User: The target is a putative carbohydrate-binding module domain from a Streptomyces glycosyl hydrolase family 98 protein.
Target sequence: MLVEAGLERVSDGLHTEPELTRGRSYKLAVACAGKGKITLSIALKDPIRRTMECDGVPLRQRLTASAAKVRIDTEGMPGSTGMVAWRLDKADK
Starting binder: GIKELKDFLEVLKEFLGYDEDVEEVLEKLKDFLEDLEKGALSEEEAKAIEANIVKNLFKAFQKNGFPTVSEEKVEELVSIIVKLFKQ

The two are predicted to dock like this:
């Protein structure tokens, strides 16, 4: 079930803080199309930081909410351009 | 760049959702990219078809829970897809 989704310029980045249920599992999919790389940061108790290419191949990350609000951010590495799409869903299990 | 057009279109379908309107606009985008590759479109025809795809894709984004998406961002996305497909 969809929680949140968006489409942003790589240069602006994804910056959101969805309201989640502590202890519940979620699935995040992020895709970047353009040039270069982005970094993905998820501010959990055990933080997640991933780097991905802007080649259209999605990054899929499962997460369990450690708090009622969780920051999710992307930042383009120097010289990166394009569009970032993302989708956060409740996980089935 | 985007290596596999078919794979990338499936990613867009996953993000937008599996409904009839999404399927239709993505099929139009696929056909458009193929026609561009063949050189089958005049500059005027290509511009008009791209504009229509942008409008329909924007509607698909809005319908499927992308409330902050603007038509301008969708236009940029389509432009990027066209550029990367030609590589």
């Amino acid at each position: 079930m969809l929680v949140e989704a968006g489409l942003e310029r790589v240069s602006d980045g994804l910056h959101t803080e969805p309201e989640l249920t502590r202890g519940r599992s979620y699935k995040l999919a992020v895709a970047c199309a353009g040039k270069g790389k982005i970094t993905l940061s998820i501010a959990l108790k055990d933080p997640i930081r991933r780097t991905m290419e802007c080649d259209g191949v999605p990054l899929r990350q499962r997460l369990t909410a450690s708090a009622a609000k969780v920051r999710i951010d992307t930042e383009g590495m120097p010289g990166s351009t394009g569009m970032v799409a993302w989708r956060l869903d409740k996980a089935d299990k | 760049g985007i290596k596999e057009l078919k794979d990338f279109l499936e990613v867009l379908k996953e993000f937008l959702g599996y409904d009839e309107d999404v399927e239709e606009v993505l099929e139009k985008l696929k056909d458009f990219l193929e026609d561009l590759e063949k050189g089958a479109l005049s500059e005027e025809e290509a511009k008009a078809i791209e504009a229509n795809i942008v409008k329909n894709l924007f509607k698909a984004f809005q319908k499927n829970g992308f409330p902050t998406v603007s038509e301008e961002k969708v236009e940029e996305l389509v432009s990027i897809i066209v550029k990367l497909f030609k590589q």
Every structure and outcome discussed here is computed, a model's estimate of interface quality with no experiment behind it. The first step pairs F15S with E76D. F15, in helix 1, packs on the target's A29, V30, A31, A85, W86 and R87, and its own backbone hydrogen-bonds to R87. E76, in helix 4, forms a salt bridge with the target's R9. Is this variant a weaker or stronger partner for the target?

Model: Much weaker, the prediction says, so the starting design stays the baseline. The model no longer finds a placement it trusts, so there are no new contacts to read. Serine is small and polar, a likely poor filler for a greasy site, but E76D changed too and the two can't be separated.

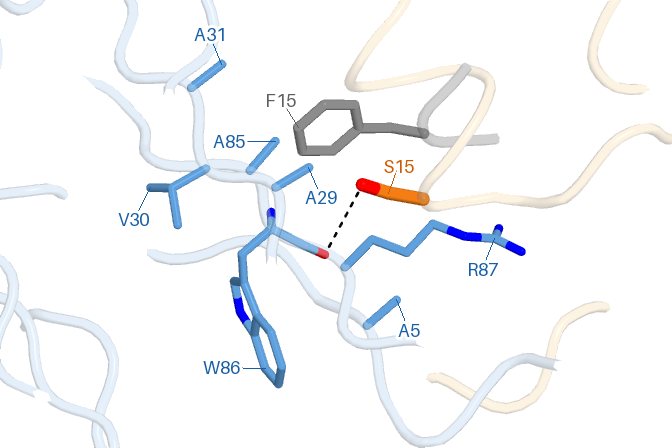
F15S, with the old side chain in gray, the new one in orange and the target's residues, including A29, A31, W86 and R87, in blue. Here and below, any dashes link polar atoms that lie close in one sampled model; the discussion ignores those that don't recur across predictions.

User: Next step, same two positions: F15L and E76R. Leucine stays greasy but loses the ring, and arginine reverses the charge facing the target's R9. Is it correct to say that this variant outperforms the baseline?

Model: Incorrect; it is predicted to underperform by a wide margin, and the baseline is unchanged. Again the model settles on no reliable pose. One plausible reason is that R76 would set positive charge against the target's positive R9, though F15L may share the blame.

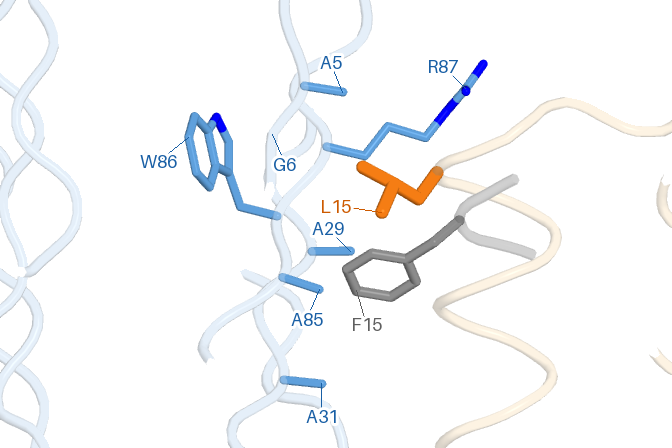
F15L beside the target's A29, A31, A85, W86 and R87.

User: Thinking about L77K plus L84Y, both in helix 4. L77 packs on the target's L7 and M83, while L84 only grazes A33 and G34. Worth it?

Model: Probably not; binding is predicted to fall sharply, and the baseline stands. With no dependable pose, the new contacts are unknown. L77K would put a charged side chain where a greasy one met greasy L7 and M83, a likely problem, but this step alone doesn't clear L84Y.

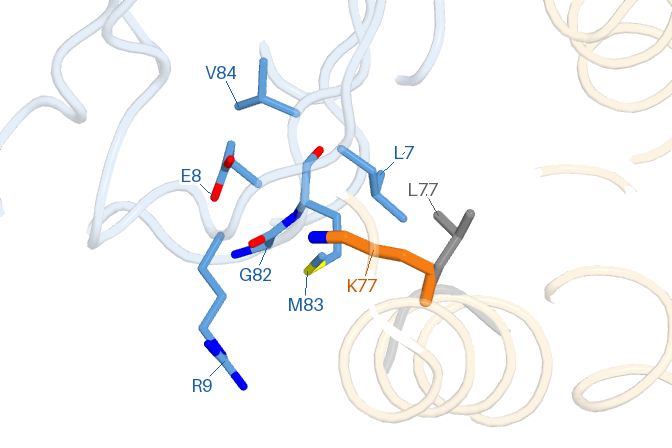
L77K laid onto the earlier design's pose, near the target's L7, E8, R9 and M83.

User: Now I80V with L84Y. I80, in helix 4, packs on the target's A33, G82 and M83, and L84 has the same light touch on A33 and G34. Would this pair tighten or loosen the grip on the target?

Model: Tighten it, by the model's estimate, and plainly so. V80 and Y84 are carried forward as the new baseline. The contacts don't explain the gain: V80 keeps only A33, and Y84 just brushes G34.

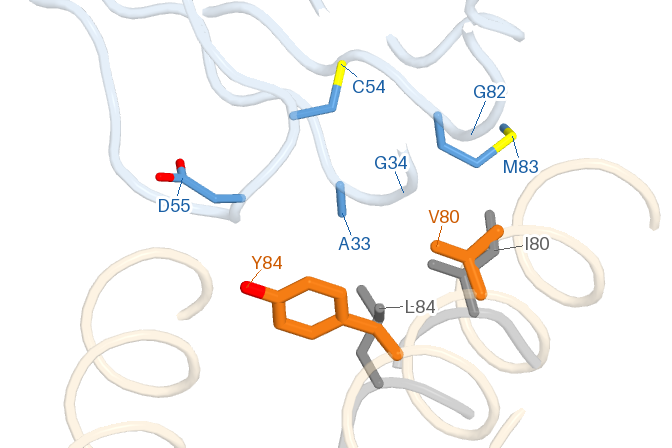
I80V and L84Y near the target's A33, G34, D55, G82 and M83.

User: From that baseline, F66D and Y84R. F66 sits in the loop before helix 4 and packs on the target's A5 and G6; Y84 brushes G34. Weaker or stronger partner?

Model: Weaker, it appears from the prediction, so the baseline holds. D66 touches only G6, while R84 now packs on the target's D55, its opposite in charge. The likely cost is swapping a large aromatic for a small charged group at 66, but the edits came together.

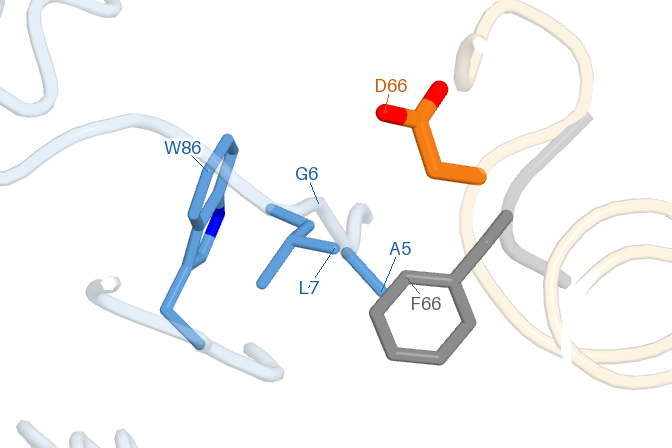
F66D near the target's A5, G6, L7 and W86.

User: E4Q and K73H next. E4, in the N-terminal loop, has no steady contact with the target. K73, in helix 4, packs on the target's L7 and M83 and forms a salt bridge with E8. Is it correct that this variant outperforms the baseline?

Model: Incorrect; it is predicted to be the poorer binder, and the baseline stays. Q4 still touches nothing steadily. H73 packs on M83 and hydrogen-bonds to the backbone of L7 and to R9, but the salt bridge with E8 is gone. Losing that charge pairing is the likely cost.

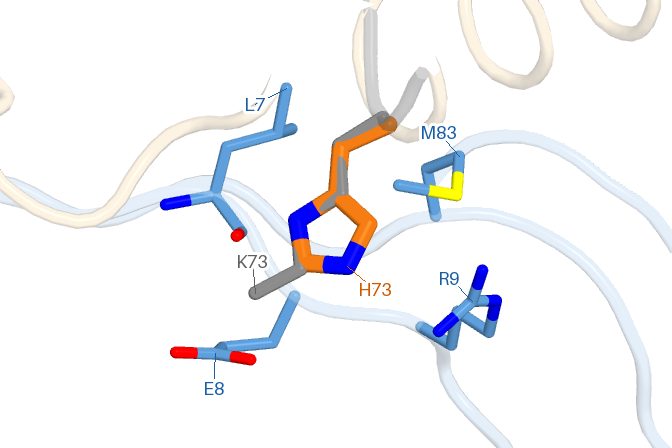
K73H near the target's L7, E8, R9 and M83.

User: Thinking about D7N in helix 1 and N64K at the end of helix 3. Neither old residue holds a steady contact with the target. Worth it?

Model: Probably not; a large drop in binding is predicted, and the baseline is kept. N7 grazes the target's G56 and K64 grazes L2. Contacts this faint don't account for so big a fall, so the cause stays open.

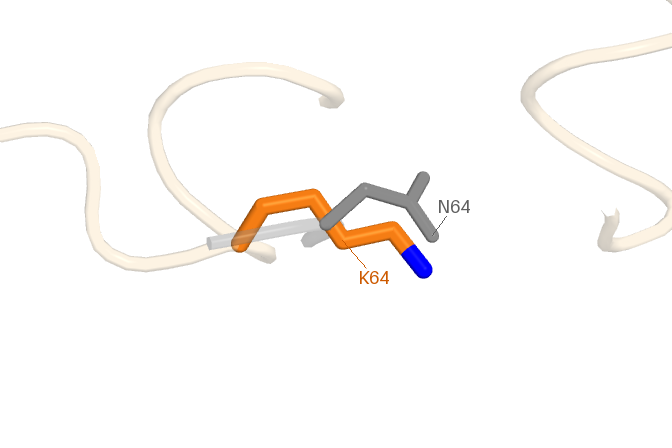
N64K, with no target residue close enough to be drawn.

User: F66Y and V80L, then. F66 packs on the target's A5 and G6, V80 on A33. Tighten or loosen?

Model: Neither, likely: the prediction is about level, and the baseline is not replaced. Y66 keeps A5 and G6, and L80 packs on A33, G34 and G82, while the binder's E76 loses its packing on M83. Tyrosine keeps the aromatic ring, which may be why 66 tolerates it.

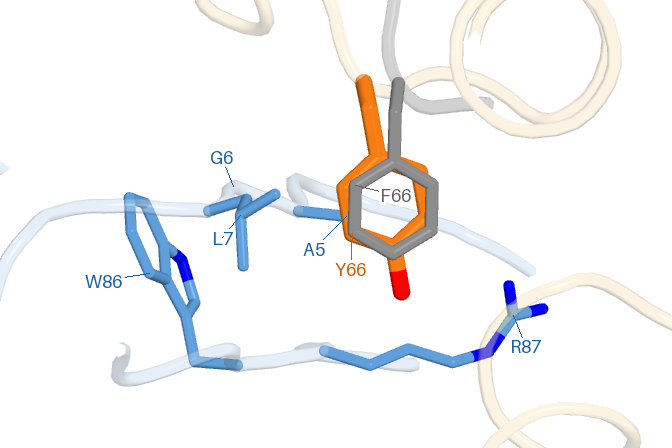
F66Y near the target's A5, G6, L7, W86 and R87.

User: F15L again, this time with V74I in helix 4. F15 packs on the target's A29, V30, A31, A85 and W86, with its backbone bonded to R87; V74 barely meets L7. Is this variant weaker or stronger?

Model: Far weaker, on the model's reading, and the baseline remains. L15 keeps A85, W86, R87 and the backbone hydrogen bond, but no longer packs on A29, V30 or A31. I74 is as marginal as V74 was, and Y84 gains a hydrogen bond to the backbone of D55. Leucine's smaller bulk probably leaves part of the site unfilled.

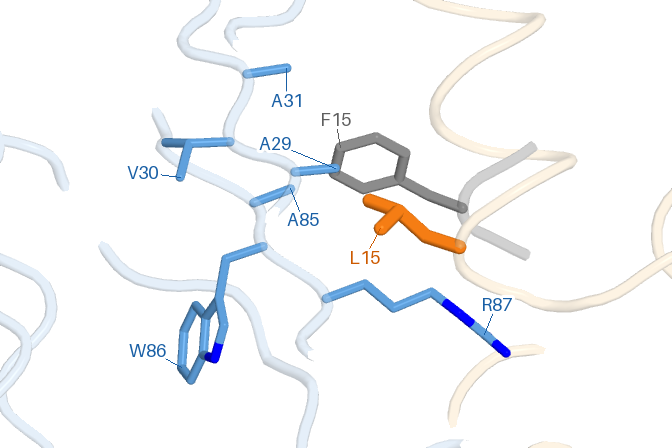
F15L near the target's A29, V30, A31, A85, W86 and R87.

User: E14F with K73Q. E14, in helix 1, forms a salt bridge with the target's R60; K73 has its salt bridge with E8 and packs on L7 and M83. Does this variant outperform the baseline?

Model: Incorrect, by the prediction; it falls far short, and the baseline stands. F14 packs on the target's A29 and R87, and Q73 keeps only a hydrogen bond to the backbone of L7. The binder's F61 and F66 lose packing and E72 loses its salt bridge with R9. Both edits remove a charge that had an opposite partner, a likely cause that can't be split between them.

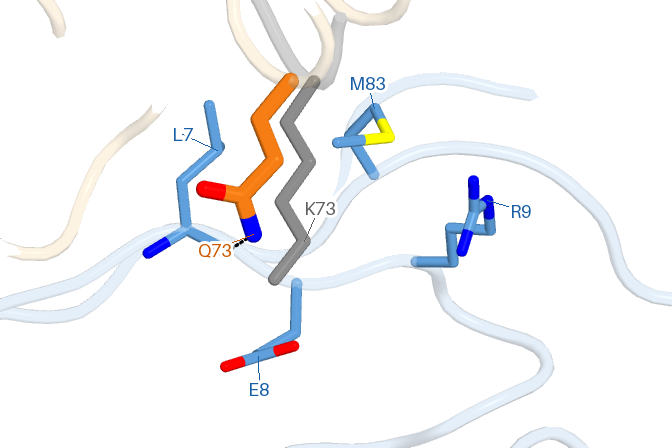
K73Q near the target's L7, E8, R9 and M83.

User: Thinking about F15W and Y84L. F15 packs across A29, V30, A31, A85 and W86 of the target; Y84 only brushes G34. Worth it?

Model: Probably not; binding is predicted to drop steeply, so the baseline is unchanged. W15 holds A85, W86, R87 and the backbone bond but loses A29, V30 and A31, while L84 packs on A33. Tryptophan may simply be too big to sit as phenylalanine does, though Y84L could contribute.

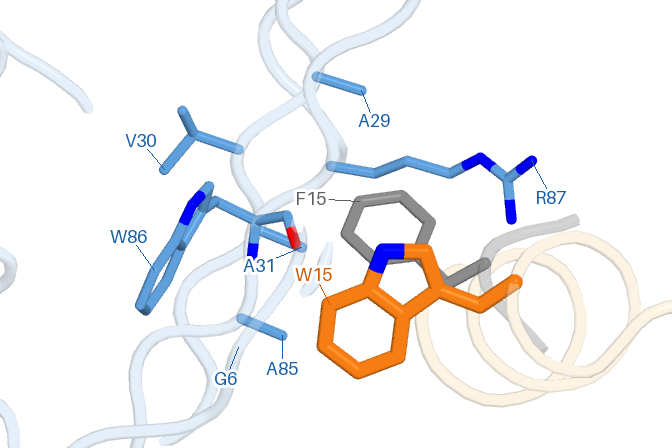
F15W near the target's A29, V30, A31, A85, W86 and R87.

User: E4N and V69A. E4 has no steady contact; V69, in the loop before helix 4, packs on the target's L7. Would these tighten or loosen the grip?

Model: Tighten it, and by a large predicted margin. N4 and A69 join V80 and Y84 in the new baseline. A69 still packs on L7, and neighboring T68 now hydrogen-bonds to L7's backbone and to E8. Against that, K73 sits close to the like-charged R9, and E76 loses M83. The smaller alanine may let the loop sit closer, but N4, which touches nothing steadily, can't be ruled out as a contributor.

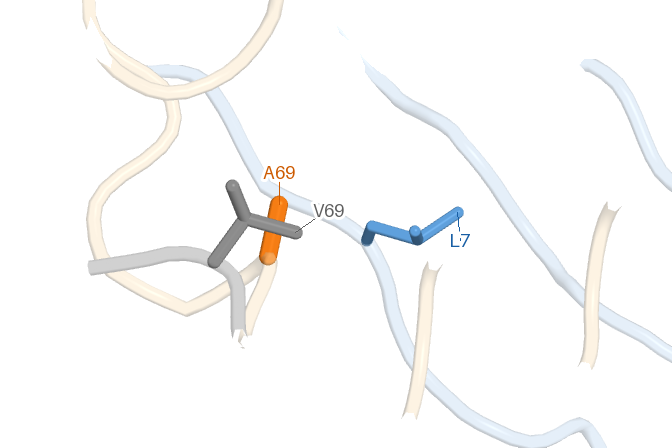
V69A near the target's L7.

User: On this baseline, F15Q and K73H. F15's contacts are as before. K73 now also hydrogen-bonds to the backbone of L7 and packs on R9, besides L7, M83 and its salt bridge with E8. Weaker or stronger?

Model: Much weaker, the model suggests, and the baseline holds. Q15 gives up all that packing for a hydrogen bond to the backbone of the target's G6. H73 bonds to L7's backbone and to R9 and packs on M83, without the salt bridge. Elsewhere, G1 loses its backbone bond to G34 and T68 its bond to E8. A polar side chain in a greasy site is the likely main fault, but K73H is confounded with it.

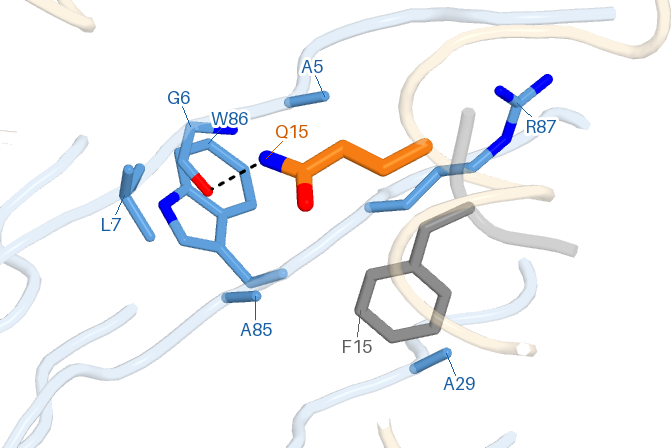
F15Q near the target's G6, A29, A85, W86 and R87.

User: F15M with E24D. E24, in helix 2, has no steady contact, and F15 packs as before. Does this variant outperform the baseline?

Model: Incorrect; predicted performance is on par, so the baseline is not replaced. M15 packs on A29, V30, A31, A85, W86 and R87 and keeps the backbone hydrogen bond; D24 touches nothing steadily. Methionine is greasy and long, which probably lets it cover the same surface without a ring.

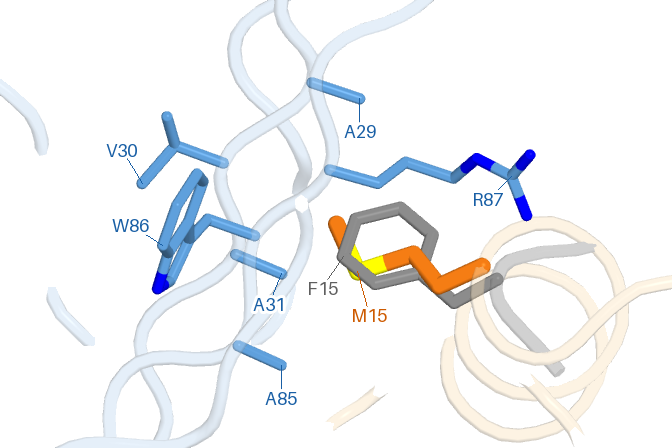
F15M near the target's A29, V30, A31, A85, W86 and R87.

User: Thinking about G65L and K73Q. G65, in the loop after helix 3, barely meets the target's L2 and A5; K73 holds E8, L7, R9 and M83. Worth it?

Model: Probably not; a large loss is predicted, and the baseline stays. L65 packs on L2, but Q73 is left with just a hydrogen bond to L7's backbone, and T68 loses its bonds to L7 and E8. Neutral glutamine can't replace the salt bridge, a likely factor, though G65L may also disturb the loop.

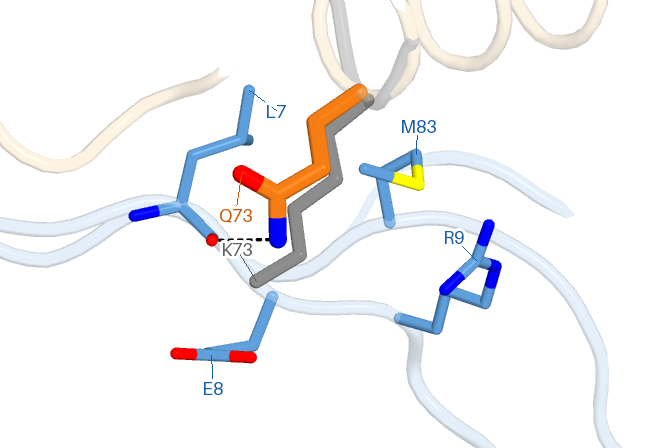
K73Q near the target's L7, E8, R9 and M83.

User: E14Y and E76W. E14 has its salt bridge with the target's R60, E76 with R9. Tighten or loosen?

Model: Loosen it, severely by the prediction; the baseline is kept. Y14 packs on A29 and W76 on M83, and both salt bridges vanish. Trading two charge pairings for ring contacts looks like a poor exchange, though the share of each is unknown.

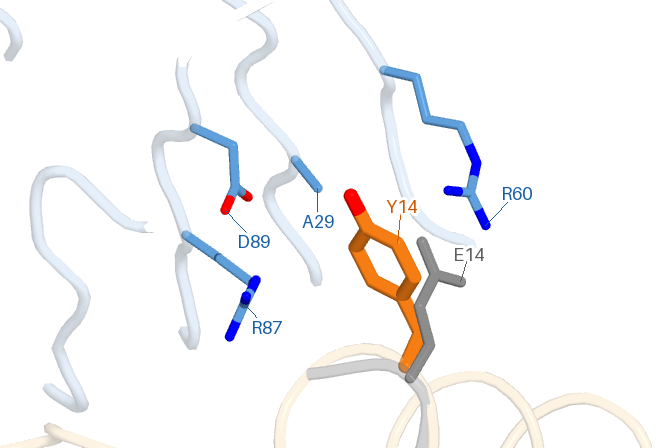
E14Y near the target's A29, R60, R87 and D89.

User: N64M with Y84W. N64 barely reaches the target's L2, and Y84 packs on G34. A weaker or stronger partner?

Model: Far weaker, it appears from the model, so the baseline stands. W84 actually gains, packing on A33, D55 and G56 and hydrogen-bonding to G34's backbone, and M64 grazes L2 and R87. But the backbone bonds from G1 to G34 and from K3 to D55 are lost. The bulk of tryptophan may crowd out that N-terminal stretch.

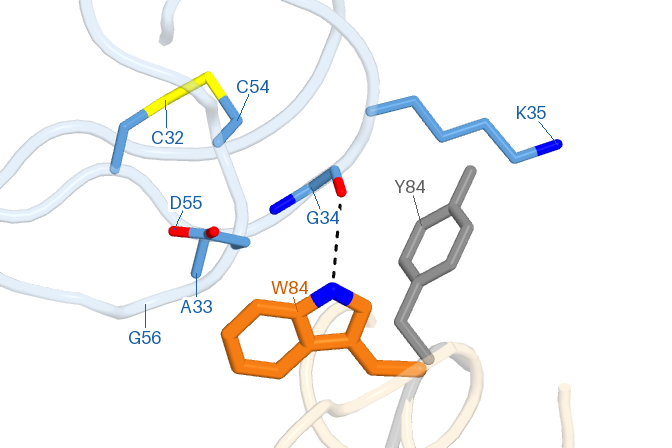
Y84W near the target's A33, G34, K35, D55 and G56.

User: G1H and F66L. G1, at the N-terminus, pairs backbone to backbone with the target's G34; F66 packs on A5 and G6. Does this one outperform the baseline?

Model: Incorrect; it is predicted to underperform badly, and the baseline is unchanged. H1 has no steady contact, L66 barely meets A5, and K3 loses its hold on D55 and V57. Losing the ring at 66 and the N-terminal pairing both plausibly hurt.

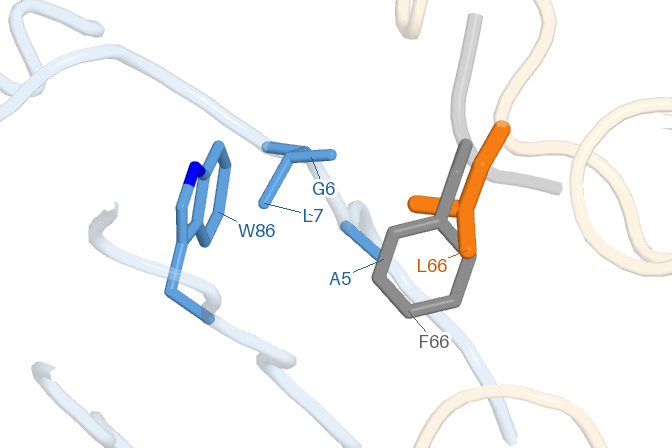
F66L near the target's A5, G6, L7 and W86.

User: Which design is best overall, then, and what does this target want from a binder?

Model: The best is the baseline from the E4N, V69A step. It differs from the start by E4N, V69A, I80V and L84Y, and is predicted to be far better than the start.
Final binder: GIKNLKDFLEVLKEFLGYDEDVEEVLEKLKDFLEDLEKGALSEEEAKAIEANIVKNLFKAFQKNGFPTASEEKVEELVSVIVKYFKQ

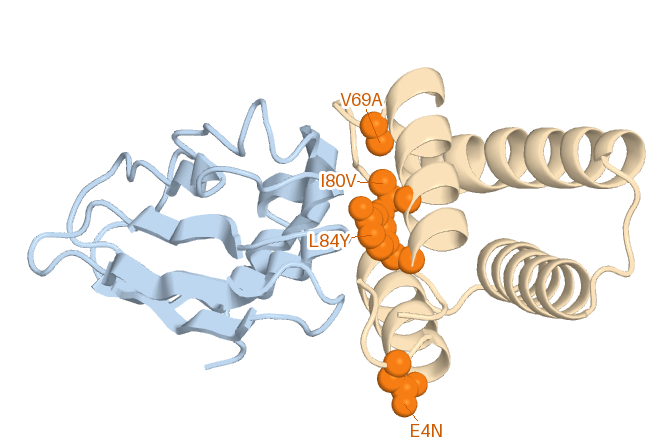
The whole final complex, target in pale blue and binder in pale orange, with the side chains that differ from the start as orange spheres.

The predictions favor a large, greasy side chain at 15, able to cover the target's A29 to A31 as well as A85 and W86. Phenylalanine and methionine do this; serine, glutamine, leucine and tryptophan all sit in variants that fare far worse, though always beside a second edit.

Charge matters around that core. The predictions favor keeping E14 opposite R60, E72 and E76 opposite R9, and K73 opposite E8. Every variant that changes 14, 73 or 76 is predicted to lose, but again none of those edits was tried alone.

Position 66 seems to want an aromatic: tyrosine holds level, while aspartate and leucine come with losses. L77 is best left greasy against L7 and M83; L77K failed beside L84Y, an edit that was part of a gain elsewhere. At 80, valine serves and leucine looks tolerable. A small alanine at 69, next to T68, accompanies the largest gain, with E4N's share unknown.

At 84, tyrosine is the favored choice so far; arginine, leucine and tryptophan appear only in losing pairs. The things to avoid are polar groups in the greasy patches, lost or reversed charges opposite R9, R60 and E8, and edits that cost the N-terminal backbone its pairing with G34 and D55. More contacts at one position don't guarantee a better predicted binder, as Y84W shows.